Substitutions in a nanobody against an archaeal Roadblock/LAMTOR2 domain-containing protein

Target, a Roadblock/LAMTOR2 domain-containing protein from Archaea: MGNNYDELTQKILALDPQVRFAGVANNKGELVAGGQKDDVEKLLAEDDVKMSIHYALQKRDLYTNLAYRIGNETSSITEYEKVTMITIPISSSELFLVSTEPRADYLKIIDAVRSELGLSGD

Starting nanobody (the binder), numbered sequentially along the chain: DVQLVESGGGLVQAGGSLRVSCAASGRTRFIYVMGWFRQAPGKEREFVAAISFMGDSTYYADSVKGRFTISRDSAKNTVYLQMNSLKPEDTAVYYCAAARVNLPPDLLRSELFDYWGQGTQVTVSS

Backbone model:
Amino acid sequence: MGNNYDELTQKILALDPQVRFAGVANNKGELVAGGQKDDVEKLLAEDDVKMSIHYALQKRDLYTNLAYRIGNETSSITEYEKVTMITIPISSSELFLVSTEPRADYLKIIDAVRSELGLSGD
Amino acid sequence: DVQLVESGGGLVQAGGSLRVSCAASGRTRFIYVMGWFRQAPGKEREFVAAISFMGDSTYYADSVKGRFTISRDSAKNTVYLQMNSLKPEDTAVYYCAAARVNLPPDLLRSELFDYWGQGTQVTVSS
Repeated sequence: MGNNYDELTQKILALDPQVRFAGVANNKGELVAGGQKDDVEKLLAEDDVKMSIHYALQKRDLYTNLAYRIGNETSSITEYEKVTMITIPISSSELFLVSTEPRADYLKIIDAVRSELGLSGD
Repeated sequence: DVQLVESGGGLVQAGGSLRVSCAASGRTRFIYVMGWFRQAPGKEREFVAAISFMGDSTYYADSVKGRFTISRDSAKNTVYLQMNSLKPEDTAVYYCAAARVNLPPDLLRSELFDYWGQGTQVTVSS
């Protein structure tokens, strides 16, 4: 699969009723594919979404300095009281971002994203 | 599983310019850094320039700052090294290199790069 993420984001949005958001952000903090699932209450305004992407990129940037010892991050899960955020690095410059209801099947979602991009089992 | 293909080396007069390029193909999704090293006869391989794909930050050895510019095509895993104001001491084999992890500036050392091109000769005559 090339750099066209529109199909992937739609597949993940449809994967599980607990998915609220599925999108891809580039290393400039821009959402280049996907977004909020239709008919789901928005917990973050558009500016807050941009802020959350920026924070995810900053976290990645800090921890990537350890990658020469422990390898690249493959995913992260952060549970909040109202939502869970999942971050999946899908290239050196891109993050797949998912938000879900609390206590969703996070590993199913991570596995689906990584499998579609050929990242599992390598 | 990653192949680096270089082009653009050659012979040039002192004060002249050359541009070399390096295209990465294969399993390139997690290439984090690409750059250039060079090796003159009887010397150790030395760092020249690198670009990080995380934020497009560029880094240069002191000996080439202001004369060389590294860049990449944002749509490709291809990097370019524009070499201006060339000096005879720039004569070397230039190697393209790529790393599967991000490398901070103080870790831009040859042993931490995973993939290497074949090298291209740059010769600067006086």

Every structure and effect reported here rests on a computed prediction of the interface, and none was measured.

Round 1. S52N and F53L, made together in CDR2, were predicted to be roughly affinity-neutral. Position 52 made no stable contact with the target as either serine or asparagine. The backbone of F53 had hydrogen-bonded to target N27, whereas L53 only grazed target N27, S92 and S93, and binder R29 lost its packing against target I90. These losses seemed to cost little. The starting design remained the parent.

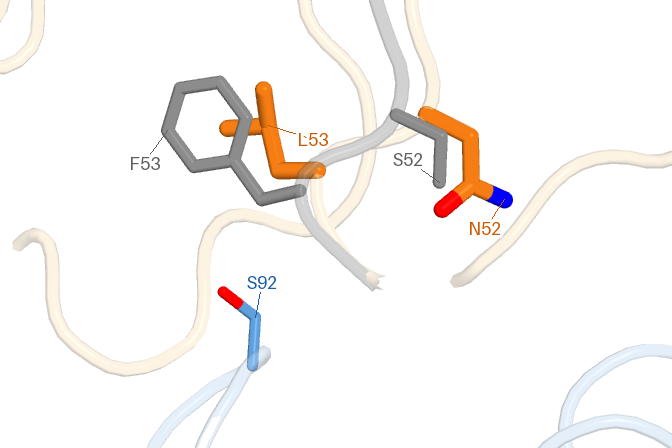
F53L and S52N near target S92, with old side chains in gray, new ones in orange and target residues in blue. Throughout, dashed lines are the polar contacts of just the one model drawn; some don't hold up in repeat predictions, and the text doesn't count them.

Round 2. The read on V101L, in CDR3, was a probable large loss in affinity. V101 had packed against target A67 and Y68, both helical residues, and with leucine the binder had no reliable placement on the target. Leucine is longer and branches farther from the backbone, so it may not have fitted where the compact valine did. The parent was kept.

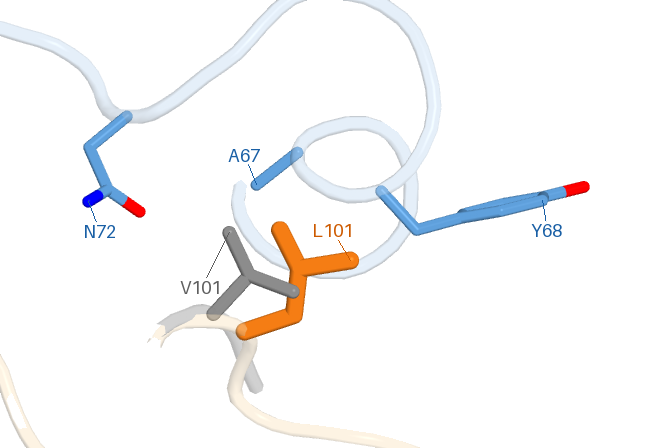
V101L, overlaid on the parent's pose, with target A67, Y68 and N72.

Round 3. F53Q was predicted to leave the binder less able to bind the target, and the variant's position in the complex was uncertain. The parent's hydrogen bond to target N27 came from the backbone, which glutamine also has, so that contact did not explain the loss. Since leucine had been tolerated alongside S52N, a hydrophobic side chain here may have helped support the loop. The substitution was dropped.

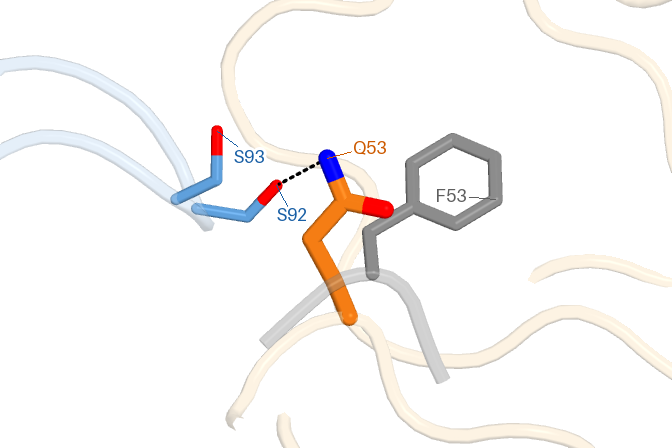
F53Q with target S92 and S93.

Round 4. Y32T in CDR1, combined with F53I, was predicted to be a strongly affinity-reducing change. Y32 had hydrogen-bonded to target R60 and packed against target N72 and S92, while F53 had supplied the backbone bond to target N27. No dependable binding geometry emerged for the variant. Threonine was probably too short to cover the tyrosine's contacts, but the effects of the two substitutions could not be separated. Neither was retained.

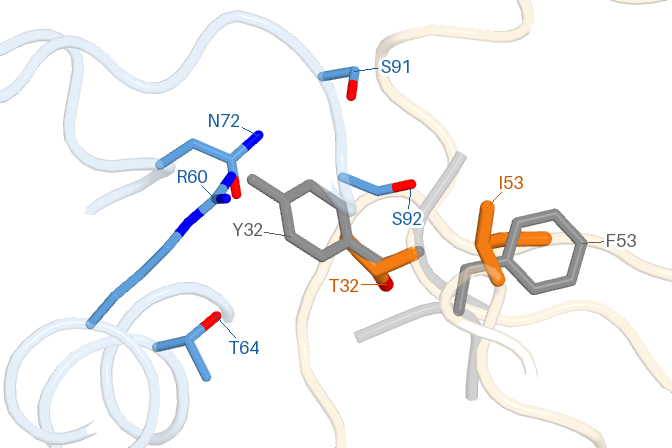
Y32T and F53I, overlaid on the parent's pose, with target R60, T64, N72, S91 and S92.

Round 5. F30K in CDR1 with M54S in CDR2 probably meant a large loss in affinity, and the complex could not be modelled with confidence. F30 had rested on target P89, I90, S91 and L119, a mostly nonpolar patch. M54 had packed against target R60 and T64, with its backbone bonded to target N27. A charge on that patch or a much shorter side chain against the helix could each have been costly. The parent stayed as it was.

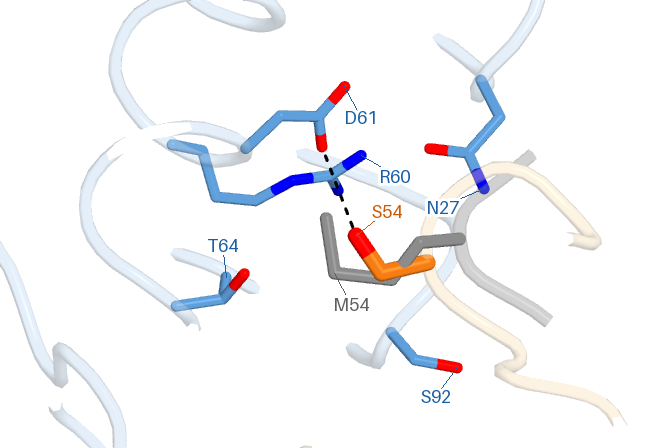
M54S with target N27, R60, D61, T64 and S92.

Round 6. R29S in CDR1, together with F53K, was expected to leave the binder far less able to bind. R29 had hydrogen-bonded to target Y5 and the backbone of target I90, packed against target I90 and S91, and paired backbone to backbone with target S92. The variant found no convincing pose. Serine lacks arginine's reach, although the lysine replacing F53, whose backbone had bonded to target N27, may also have contributed. Both were discarded.

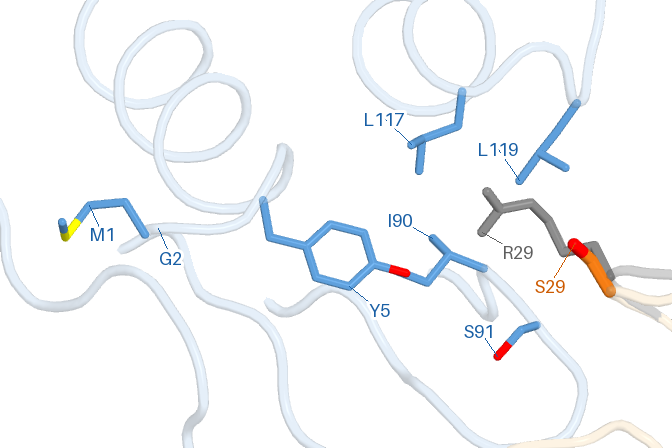
R29S with target residues including Y5, I90, S91 and L119.

Round 7. R29L with F53S was a strongly affinity-reducing pair in the prediction, again with no trustworthy placement. Leucine could in principle preserve some of R29's packing on target I90 and S91, but its side chain cannot hydrogen-bond to target Y5 or I90. Because F53 had also lost its ring, the result could not be assigned to position 29 alone. The starting design was still the parent.

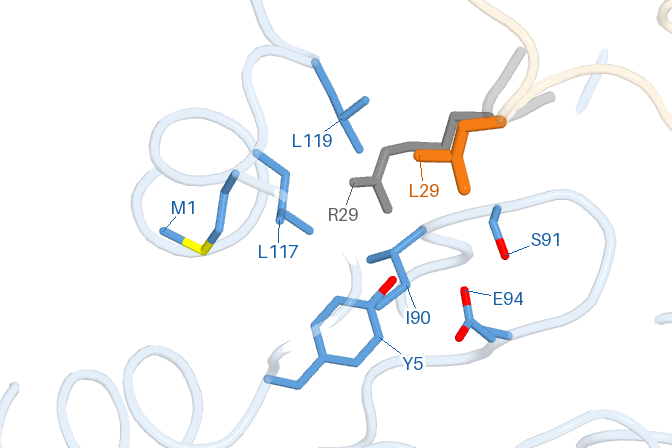
R29L, overlaid on the parent's pose, with target residues including Y5, I90, S91 and L119.

Round 8. For G55R in CDR2 with L107M in CDR3, the read was a probable gain in affinity. G55 had only brushed target N27. R55 hydrogen-bonded to that residue's backbone, packed against target L57 and D61, and formed a salt bridge with D61. Position 107 packed on target Y68 both before and after. The new contacts pointed to the long, positively charged arginine as the likelier source of the gain, though it was not tested alone. This variant became the parent.

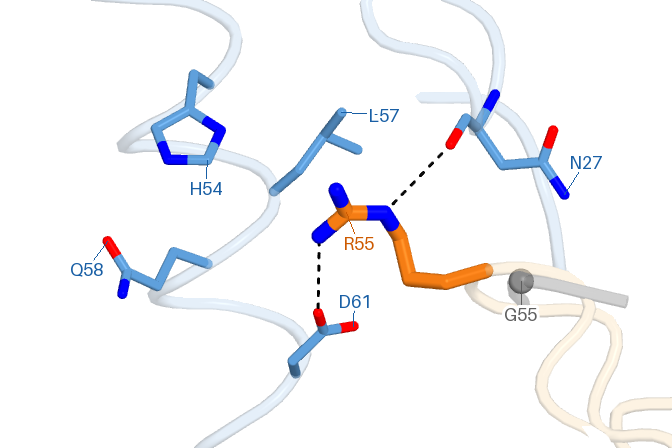
G55R with target N27, H54, L57, Q58 and D61.

Round 9. N102G, in CDR3, was predicted to leave the binder better able to bind the target. N102 had packed on target T64 and hydrogen-bonded to target N65. G102 instead made a backbone hydrogen bond to target N72, and binder P104 came to pack on target N65, while R55 lost its salt bridge with target D61. Glycine's small size and backbone freedom may have let the loop settle more favorably. N102G was carried forward with G55R and L107M.

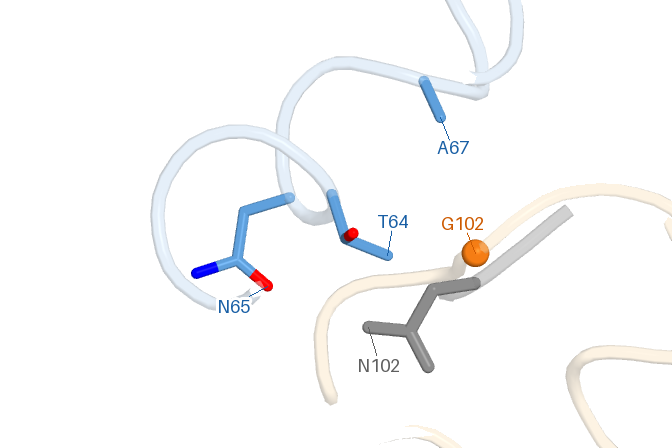
N102G with target T64, N65 and A67.

Round 10. M107L, a return to the starting residue, was about affinity-neutral in the modelled complex. Methionine and leucine both packed against target Y68, and either hydrophobic side chain appeared adequate for that aromatic surface. This supported G55R as the main contributor in round 8, although the comparison now included G102. The parent kept M107.

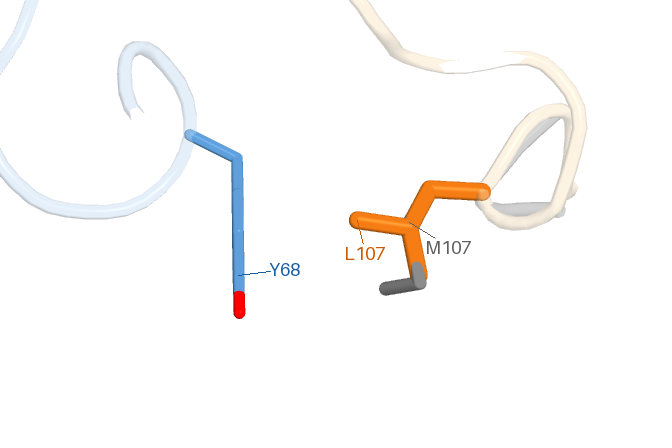
M107L with target Y68.

Round 11. Y32A probably brought a large loss in affinity, and the variant could not be placed reliably. Alanine removed the hydroxyl available to bond with target R60 and the ring that had packed on target N72 and S92. Unlike round 4, this round changed position 32 alone, so the predicted loss could be assigned to replacing the tyrosine. The parent was unchanged.

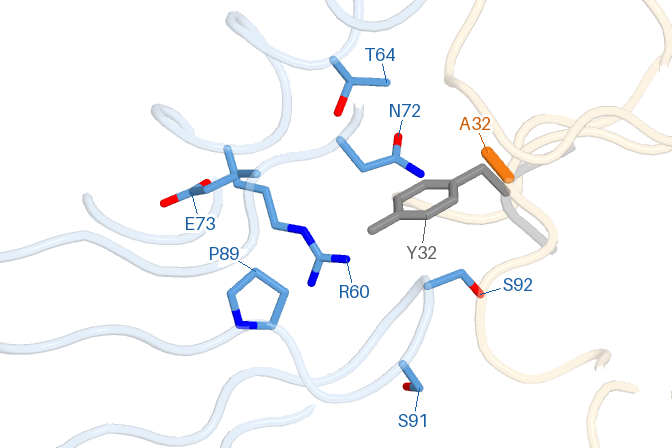
Y32A with target residues including R60, T64, N72 and S92.

Round 12. G102Y was expected to make the binder less able to bind. Y102 packed on target T64 and N65, but the glycine's backbone bond to target N72 disappeared, as did P104's packing on target N65. Binder M54 regained a backbone bond to target N27 and R55 its salt bridge with target D61, evidently without compensating. Tyrosine, like asparagine, seemed to hold CDR3 in a less favorable position than glycine allowed. G102 was kept.

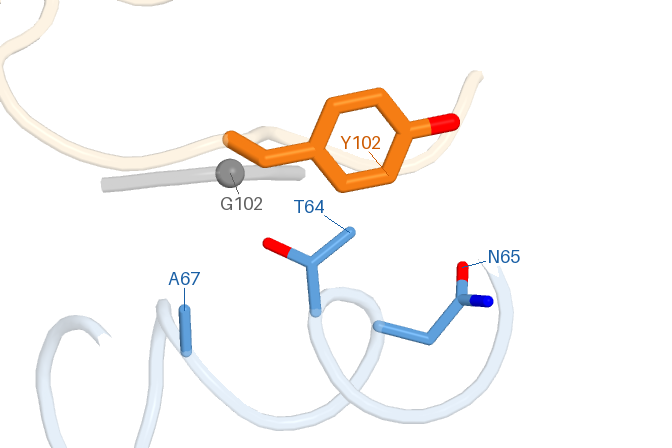
G102Y with target T64, N65 and A67.

Round 13. R29T with M107T was computed to be an affinity-reducing change. T29 kept the backbone pairing with target S92 and the packing on target S91, but lost arginine's hydrogen bond and packing with target I90. T107 still packed on target Y68, and binder V101 gained packing on target N72. The shorter reach at position 29 was a plausible cause, though a smaller, more polar residue at 107 could also have mattered. Neither was adopted.

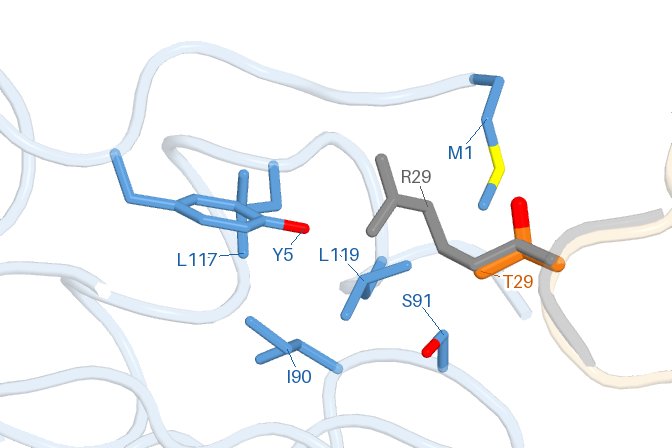
R29T with target residues including Y5, I90, S91 and L119.

Round 14. The read on D56N, in CDR2, was a probable loss in affinity. D56 had hydrogen-bonded to target N27, which N56 only skimmed, while binder M54 gained a backbone bond to that same residue. Aspartate and asparagine are similar in size, so the loss of negative charge near target K28 may have mattered, along with the altered hydrogen bonding. The parent retained D56.

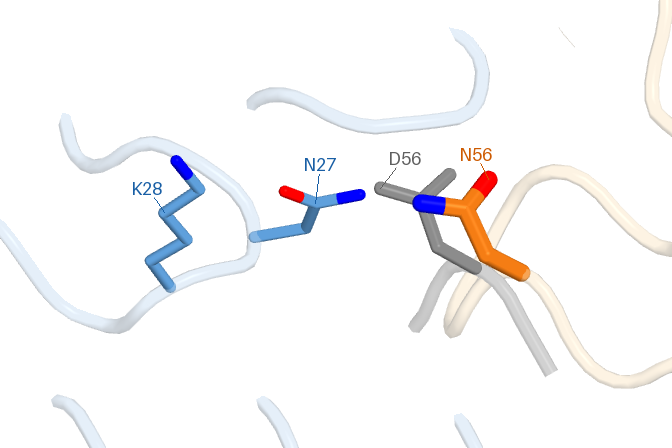
D56N with target N27 and K28.

Round 15. S52D was predicted to leave the binder better able to bind the target. Neither serine nor aspartate made a lasting target contact, so the effect appeared indirect. Binder R55 recovered its salt bridge with target D61 and added hydrogen bonds to the D61 backbone and target N65, while binder D56 lost its bond to target N27. Aspartate's charge may have reorganized CDR2 in a way the neutral asparagine of round 1 had not, although that earlier variant also lacked R55. S52D joined the parent.

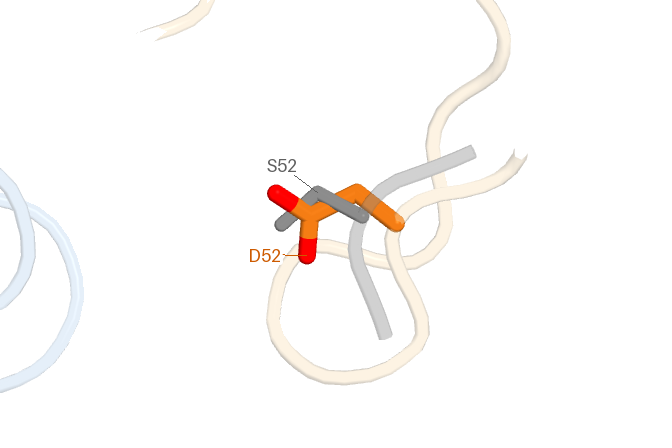
S52D, with no target residue close enough to be drawn.

Round 16. Y32K was predicted to reduce affinity sharply, and no well-defined complex was obtained. Lysine has length but no flat ring to lay against target N72 and S92. It would also put a positive charge near target R60, the tyrosine's hydrogen-bond partner, which may have added repulsion to the lost packing. Y32 stayed.

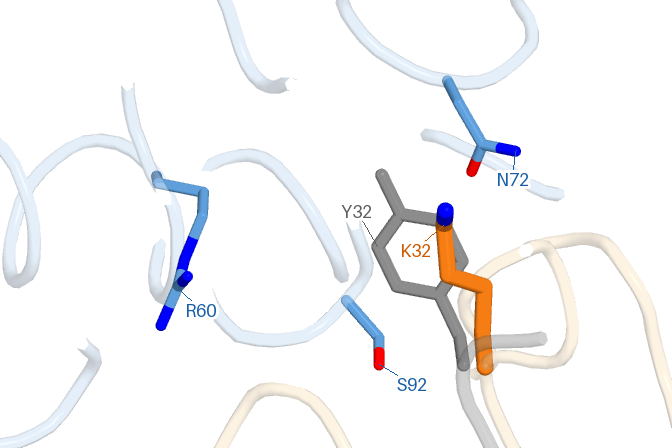
Y32K with target R60, N72 and S92.

Round 17. Y32L, with S57T in CDR2, probably caused a large loss in affinity. L32 still packed on target S92 but lost the tyrosine's contacts with target R60 and N72, and binder I31 lost its backbone bond to target S92. Position 57 had no stable target contact in either form. Given the other results at position 32, Y32L was the likelier cause, suggesting that hydrophobic bulk alone was insufficient. Both substitutions were dropped.

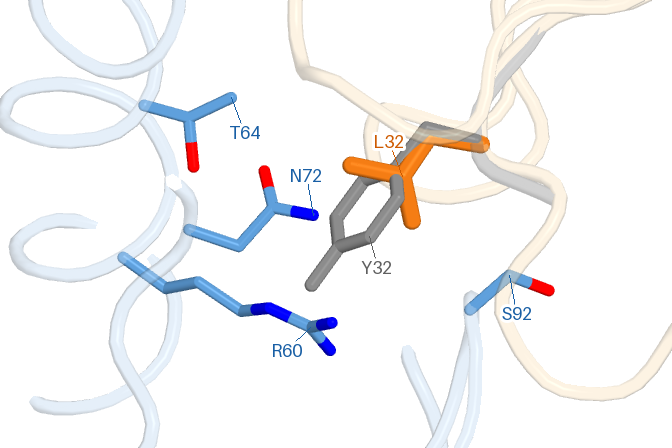
Y32L with target R60, T64, N72 and S92.

The best design overall was the parent from round 15, carrying S52D, G55R, N102G and L107M. It had a confidently modelled interface and was predicted to bind far better than the starting nanobody.

Final sequence: DVQLVESGGGLVQAGGSLRVSCAASGRTRFIYVMGWFRQAPGKEREFVAAIDFMRDSTYYADSVKGRFTISRDSAKNTVYLQMNSLKPEDTAVYYCAAARVGLPPDMLRSELFDYWGQGTQVTVSS

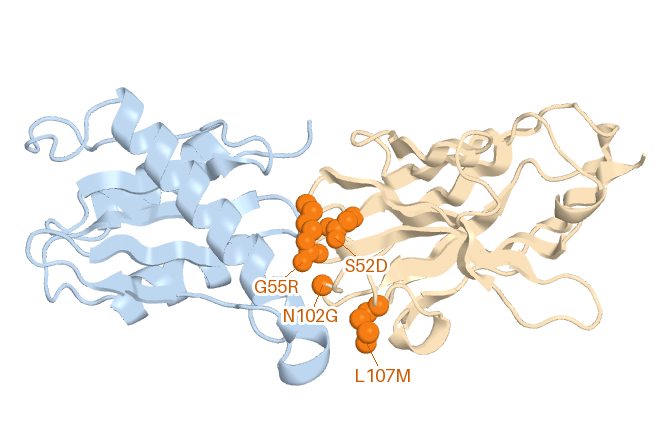
The whole final complex, with the target in pale blue, the binder in pale orange and side chains that differ from the start as orange spheres.

Against this target, the predictions favored keeping CDR1 intact along target P89 to S92. The clearest requirement was tyrosine at binder position 32, offering a hydrogen bond to target R60 and a ring against target N72 and S92. Every smaller, aliphatic or positively charged replacement tried came with a large predicted loss. R29 reached target Y5 and I90, and F30 covered the nonpolar patch around target P89 and L119, although both were only changed alongside other residues. In the final model, binder R27 also formed a salt bridge with target D122.

In CDR2, the predictions favored charges that complemented the target: R55 against target D61 and N65, and D56, which paired with target K28 in the final model. Aspartate at 52 appeared to help without touching the target. Position 53 seemed best kept hydrophobic, and M54 provided packing on target R60, D61 and T64.

In CDR3, they favored compact residues beside the target helix: valine rather than leucine at 101, and glycine rather than asparagine or tyrosine at 102. The backbones of binder R100 and G102 bonded to target N72, P104 lay on target N65 and Y68, and either methionine or leucine at 107 served against Y68. On these predictions, the changes to avoid were replacing Y32, shortening R29, putting a polar residue at 53, neutralizing D56 and adding bulk at 101 or 102.